# Variants of a minibinder against Protein yippee-like 3

The target is Protein yippee-like 3, from Clupeocephala.

Target sequence: MVKLTKAKTFQAYLDSCHRRYSCVHCRAHLANHDDLISKSFQGSQGRAYLFNSVVNVGCGPAEERLLLTGLHAVADIYCENCHTTLGWKYEQAFELSQKYKEGKYIIELSHMIKDNGWD

Starting binder sequence: GEAAFVASLRRILAEGRRVLRRAERSGDEARDERLFAEIRRLALEVTRALQEKGIHAGLSVEIYHRMHAELDELLDRSDELEDRKAARRAARQ

Co-folded model of the target and the binder:
Amino acid sequence: MVKLTKAKTFQAYLDSCHRRYSCVHCRAHLANHDDLISKSFQGSQGRAYLFNSVVNVGCGPAEERLLLTGLHAVADIYCENCHTTLGWKYEQAFELSQKYKEGKYIIELSHMIKDNGWD
Amino acid sequence: GEAAFVASLRRILAEGRRVLRRAERSGDEARDERLFAEIRRLALEVTRALQEKGIHAGLSVEIYHRMHAELDELLDRSDELEDRKAARRAARQ
């Protein structure tokens, strides 16, 4: 049995996605709408979306922060193409009700646009 | 308790759905903008209440997720309507 593993790139394309989100500044693809978990989040700049996975996104160091929902370890995230700040990644959530966020990404709406299939 | 809290959030969501129905019937751009902003304000109120209460009241994980799902449904419907109205407006120009 042969398993092919693609080398990771810092610029990936979501060309086959029906609906996608892209960086507002440089138009790098960020997320497939099918990976959207929740729209009911809030960042410093307004509404924010929680995604299961993202592309073309780099992470800073994780830091513990006391959020409204309790203590979390979060890392700021940025666009790898243009280096604009996007939101944060939940590395760890200490409250049981919040564990669903671990490993997931928040992108603030002010940093992204809808650019395919959104009629 | 928990039941009263859930009922209060559901009343806010119900108001959001009433505002959405008014937006569905509206043809005025300025009125539409106000109606969508009101839906977002109501949704934020529910979002903040869920996050604050989840730390302190010991909401069950199931109820927490169910309330988030109801909120997300409202936001999805609102965003879809807003996008459709924006697309119709752009097509006329």

All structures and changes in binding described here are computed predictions, not measurements.

1. With the starting binder as the baseline, is the effect of Asp72Gly+Leu75Lys on affinity positive, negative, or null? Prediction: Negative. In the binder's third helix, Asp72 hydrogen-bonds to target Ser38 and Ser40, while Leu75 rests against target Lys39 and Ser40. The variant cannot be placed reliably on the target, perhaps because glycine gives up those bonds and lysine brings a like charge near Lys39. The baseline stands.

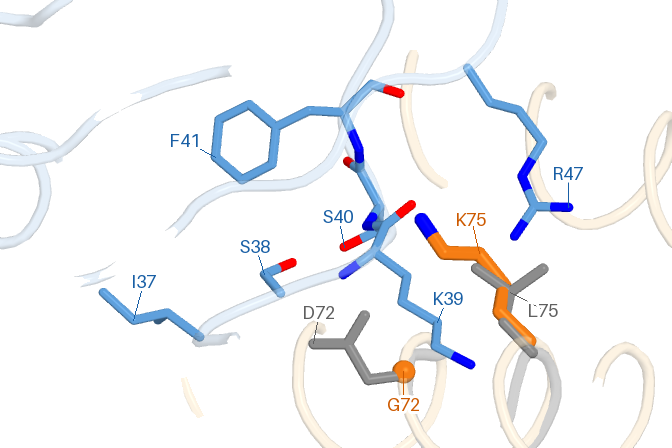
Asp72Gly+Leu75Lys laid onto the baseline pose near target Ser38, Lys39 and Ser40, with old side chains gray, new ones orange and target residues blue. These views use one predicted model apiece and draw its polar contacts as dashes; the discussion ignores those that don't recur across predictions.

2. Does Asp72Asn+Glu80Lys impair binding to the target? Prediction: Yes, severely. Binder Asp72 also accepts hydrogen bonds from the target backbone at Lys39 and Ser40, whereas Glu80 only grazes target Arg19. Neutral asparagine may be a poor substitute for the carboxylate, but the variant's placement is uncertain and either edit could be responsible. Neither is kept.

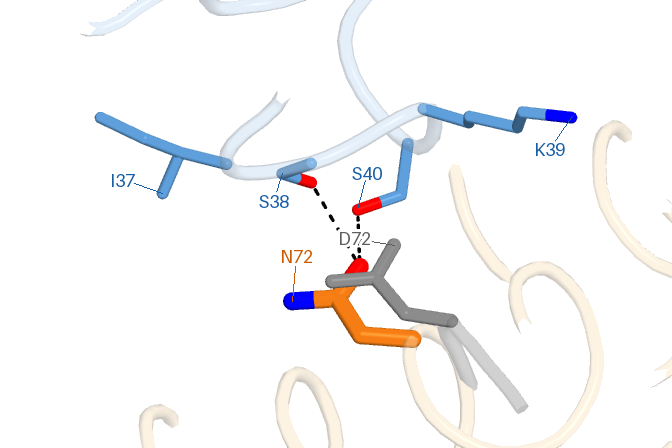
Asp72Asn beside target Ser38, Lys39 and Ser40.

3. Does Arg40Lys+Leu75Val leave binding intact? Prediction: No, it impairs binding. Arg40, in the binder's second helix, sits near the like-charged target Arg47, and lysine retains that charge. Valine is shorter than Leu75 and may reach target Lys39 and Ser40 less well, though no dependable complex confirms this. The baseline is unchanged.

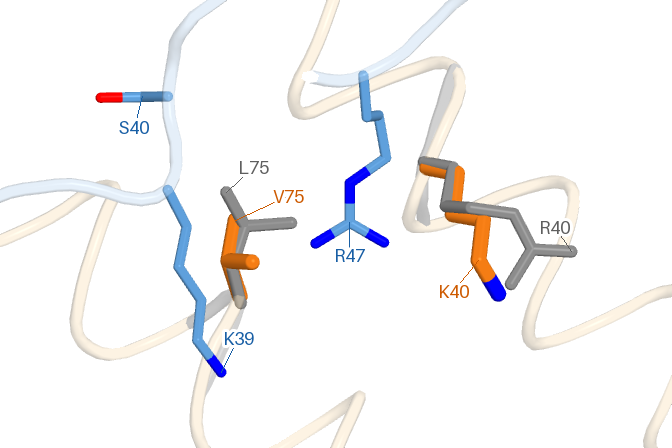
Arg40Lys+Leu75Val superimposed on the baseline pose, with target Lys39, Ser40 and Arg47.

4. Is the effect of Asp76Tyr+Glu80Ala on affinity positive, negative, or null? Prediction: Negative. Binder Asp76 forms a salt bridge with target Lys39 that tyrosine cannot make, and alanine removes the acid that brushes target Arg19. The new contacts are unresolved, but losing negative charge opposite basic residues is a plausible cost. Both edits are dropped.

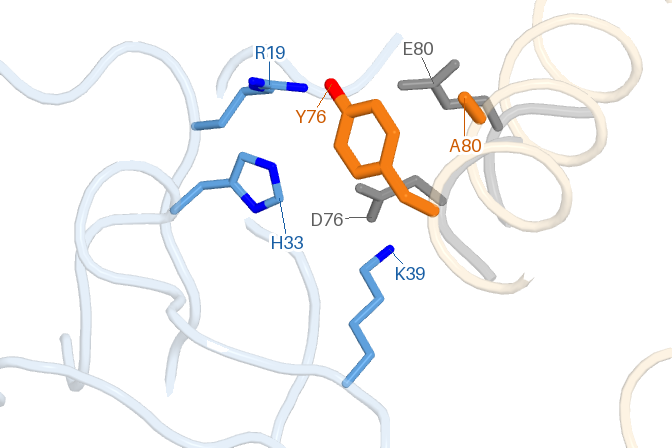
Asp76Tyr+Glu80Ala with target Arg19, His33 and Lys39.

5. Does Asp76Pro+Arg84Lys impair binding? Prediction: Yes, greatly. The binder again loses the acid that pairs with target Lys39, and proline may also distort the third helix. Arg84Lys looks milder, keeping the charge of a residue that only skims target Asp119, but the effects are not separated and no reliable binding mode emerges. The baseline stays.

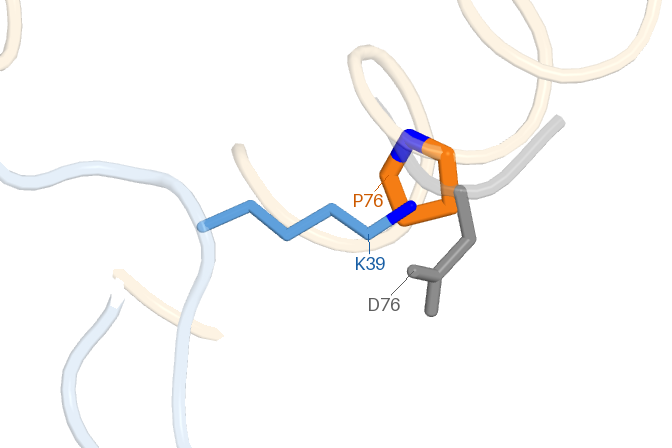
Asp76Pro opposite target Lys39.

6. Does Tyr64His+His68Leu leave binding intact? Prediction: No, it weakens binding. Binder Tyr64 hydrogen-bonds to target Gln98 and lies against target Tyr100, while His68 hydrogen-bonds to target Ser40. A smaller ring at position 64 may fall short of its partners, although the variant's fit is uncertain and the loss cannot be assigned to one edit. Neither carries forward.

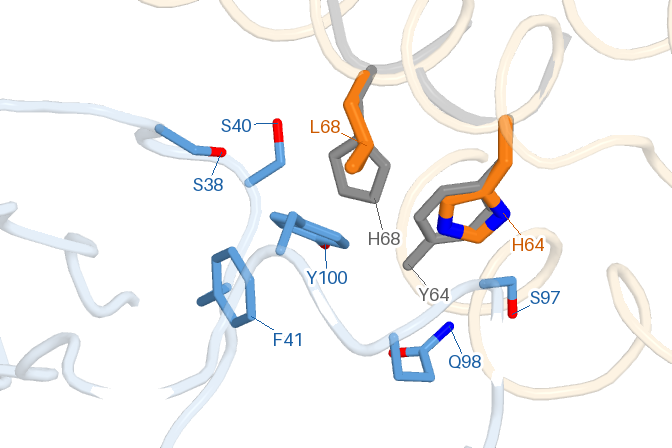
Tyr64His+His68Leu among target Ser40, Gln98 and Tyr100.

7. Is the effect of Asp83Leu on affinity positive, negative, or null? Prediction: Strongly negative. Asp83, farther along the binder's third helix, forms a salt bridge with target Lys114. Leucine offers no charge, and the variant has no well-defined position on the target. Since this edit comes alone, the ion pair probably matters a great deal. Asp83 stays.

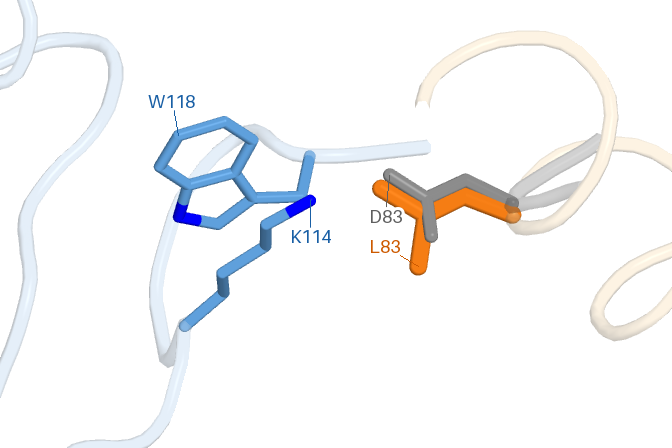
Asp83Leu laid onto the baseline pose, beside target Lys114 and Trp118.

8. Does Arg48Ile+His68Ile impair binding? Prediction: No, it improves binding. Binder Arg48 grazes target Gln42, whereas Ile48 makes no lasting contact. Ile68 replaces histidine's hydrogen bond to target Ser40 with packing against that residue. Elsewhere, binder Gln51 gains contact with target Leu68 and His65 bonds to the backbone of target Ser97, while Tyr64 loses its packing against target Tyr100. This resettling may explain the gain. The variant becomes the baseline.

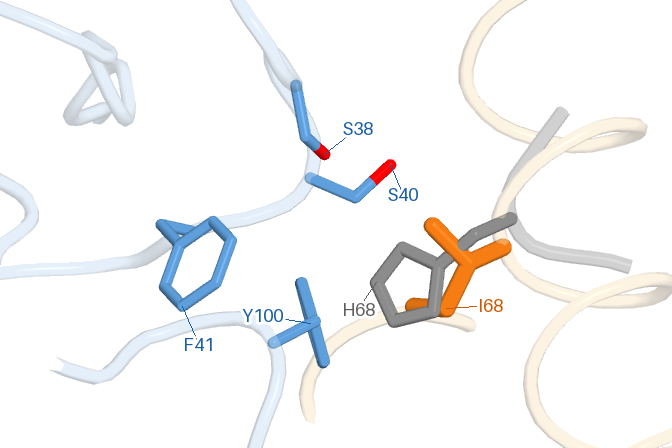
His68Ile with target Ser38, Ser40, Phe41 and Tyr100.

9. Does Thr47Gly+Glu52Lys leave binding intact? Prediction: No, it impairs binding severely. In the binder's second helix, Thr47 sits against target Phe41 and Glu52 against target Leu68. Glycine removes a side chain and may loosen the helix, while lysine reverses a charge. Their separate effects are unknown, as is the variant's placement. The baseline holds.

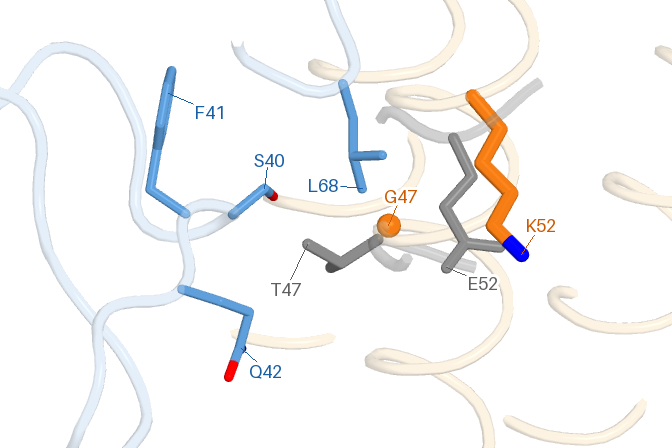
Thr47Gly+Glu52Lys near target Phe41 and Leu68.

10. Is the effect of Ile48Arg+His56Ala on affinity positive, negative, or null? Prediction: Positive. Where Ile48 has no steady partner, the restored arginine again brushes target Gln42. Binder His56 lightly touches target Leu68, and alanine keeps no regular contact. These marginal changes do not explain the gain. Both edits enter the baseline, which retains Ile68.

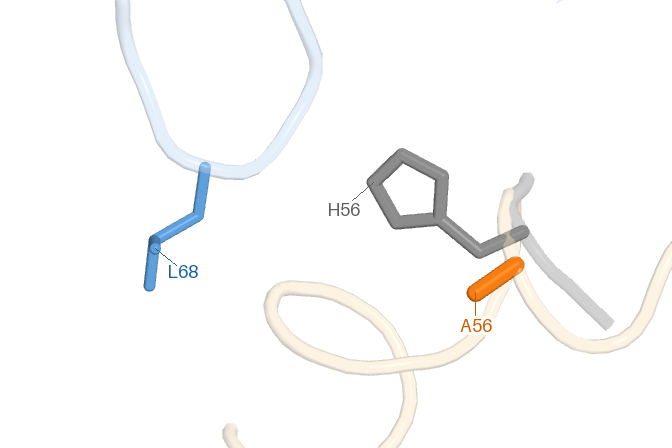
His56Ala near target Leu68.

11. Does Leu75Gln impair binding? Prediction: Yes, sharply. Binder Leu75 lies against target Lys39, whose side chain is largely hydrocarbon. Glutamine is similar in size but polar, and yields no trustworthy complex. Together with the lysine and valine variants, this suggests a preference for a nonpolar side chain with leucine's reach. Leu75 is retained.

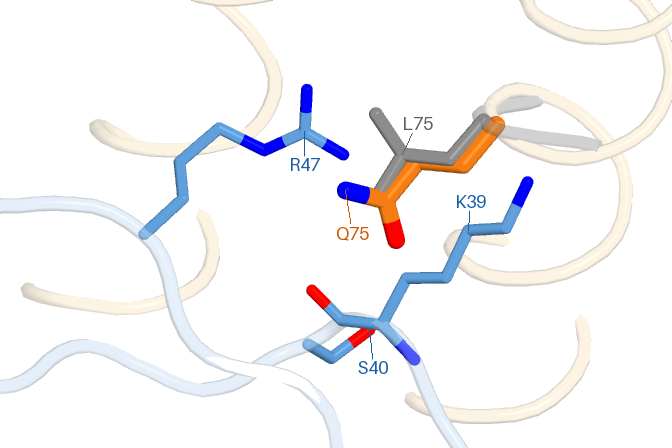
Leu75Gln overlaid on the baseline pose, with target Lys39, Ser40 and Arg47.

12. Does Gln51Tyr leave binding intact? Prediction: No, binding is much weaker. Binder Gln51 fits against the target loop at Leu68 and Thr69. A bulky, rigid ring may not fit where flexible glutamine does, though the tyrosine's contacts cannot be established. The baseline keeps Gln51.

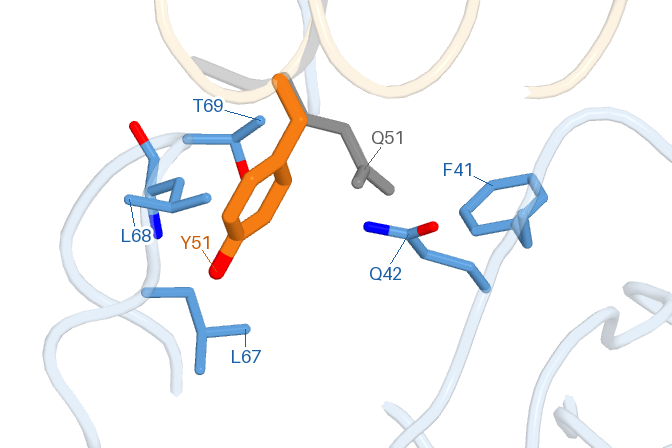
Gln51Tyr laid onto the baseline pose, near target Leu68 and Thr69.

13. Is the effect of Leu71Asn on affinity positive, negative, or null? Prediction: Strongly positive. In the binder's third helix, Leu71 simply rests against target Ser40, whereas Asn71 hydrogen-bonds to it. Binder Thr47 also gains packing against that serine. A small amide probably suits this polar spot better than hydrocarbon does, and may leave room for the second helix. Asn71 joins the baseline.

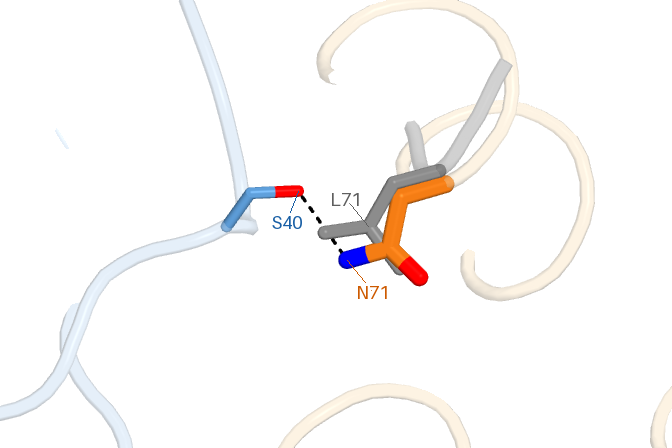
Leu71Asn beside target Ser40.

14. Does Thr47Gln+Asp72Met impair binding? Prediction: Yes, heavily. Binder Thr47 now nestles against target Ser40 and Phe41, where longer glutamine may be crowded. Methionine cannot reproduce Asp72's hydrogen bonds to the target's Ser38–Ser40 stretch. Either could explain the loss, and the variant's binding mode is unclear. Neither edit is kept.

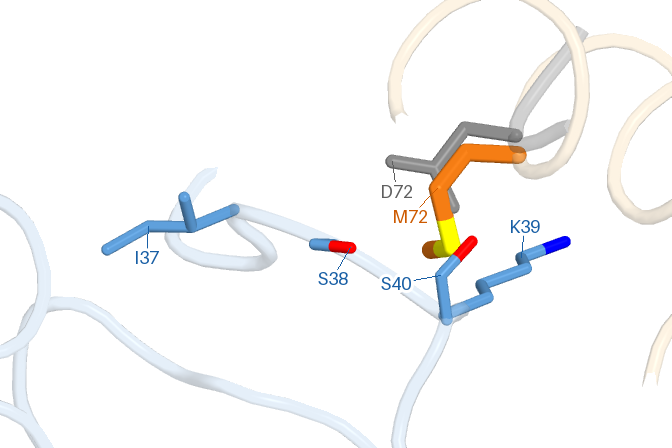
Asp72Met superimposed on the baseline pose, with target Ser38, Lys39 and Ser40.

15. Does Ile68His leave binding intact? Prediction: No, it impairs binding greatly. Binder Ile68 makes only glancing contact with target Ser38, Ser40 and Tyr100 in this baseline, yet restoring histidine leaves no reliable fit. The single edit shows that isoleucine is preferred in this setting, though such light contacts do not reveal why. Ile68 stays.

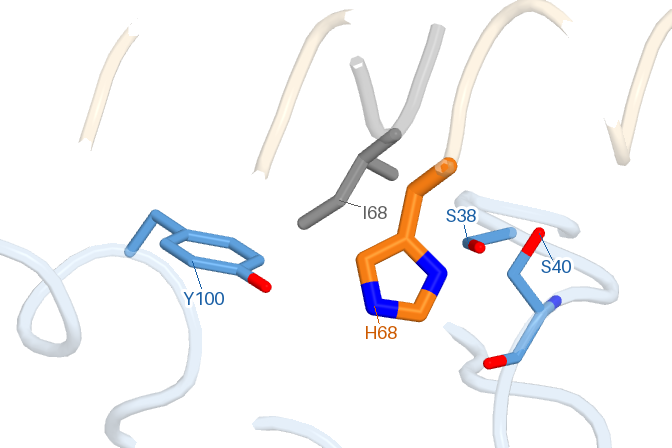
Ile68His with target Ser38, Ser40 and Tyr100.

16. Is the effect of His65Asp+Ile68Asn on affinity positive, negative, or null? Prediction: Strongly negative. Binder His65 bonds to the backbone of target Ser97 and leans on target Tyr100. Short, charged aspartate may do neither, while asparagine makes the lightly contacting position 68 polar. Both could contribute, and the new arrangement is unresolved. The baseline stands.

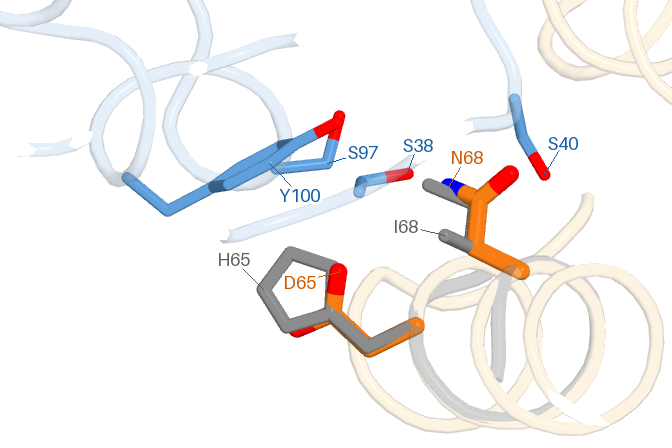
His65Asp+Ile68Asn overlaid on the baseline pose, near target Ser40, Ser97 and Tyr100.

17. Does Arg40Pro+Leu44Asp impair binding? Prediction: No, it improves binding. Binder Arg40 presses against target Arg47 despite their like charges, and Pro40 keeps the contact without the charge. Asp44 retains Leu44's packing against target Gln42, adds a hydrogen bond to it, and meets target Arg47 through packing and a salt bridge. Exchanging repulsion for attraction is a likely explanation, though neither edit is tested alone. Both are kept.

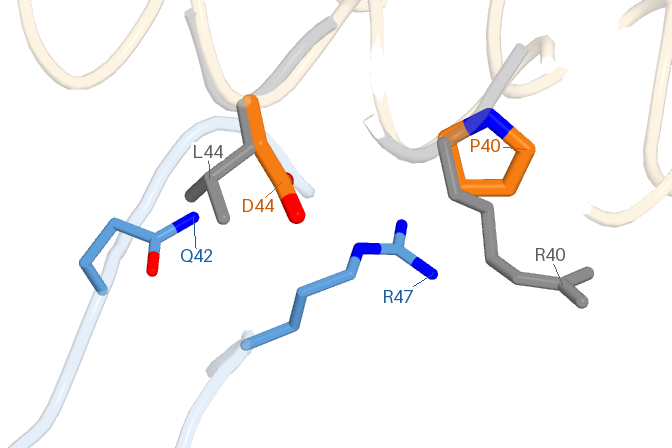
Arg40Pro+Leu44Asp beside target Gln42 and Arg47.

The best design overall is variant 17, which differs from the start by Arg40Pro+Leu44Asp+His56Ala+His68Ile+Leu71Asn. It is predicted to bind far better than the starting binder, with a confidently modelled interface.

Final binder sequence: GEAAFVASLRRILAEGRRVLRRAERSGDEARDERLFAEIPRLADEVTRALQEKGIAAGLSVEIYHRMIAENDELLDRSDELEDRKAARRAARQ

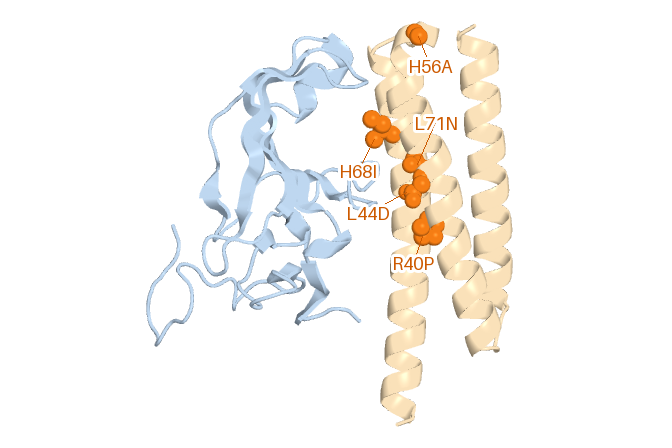
The whole final complex, with the target pale blue, the binder pale orange and side chains that differ from the start as orange spheres.

What does this target want from a binder? The predictions favor a third helix that meets the target's Ser38–Ser40 loop with hydrogen bonds from Asn71 and Asp72, flanked by nonpolar Ile68 and Leu75. They also favor acids opposite the target's basic residues: binder Asp76 and Asp79 at Lys39, Asp83 at Lys114, and Asp44, accompanied by uncharged Pro40, at Arg47. Compact Thr47 and flexible Gln51 supply packing from the binder's second helix, while binder Val61, Tyr64 and His65 cover the target helix from Leu96 to Tyr100.

Single edits argue against leucine at binder position 83, glutamine at 75, tyrosine at 51 and histidine at 68. Less directly, paired edits argue against replacing Asp72, Asp76, Thr47 or the rings at 64 and 65.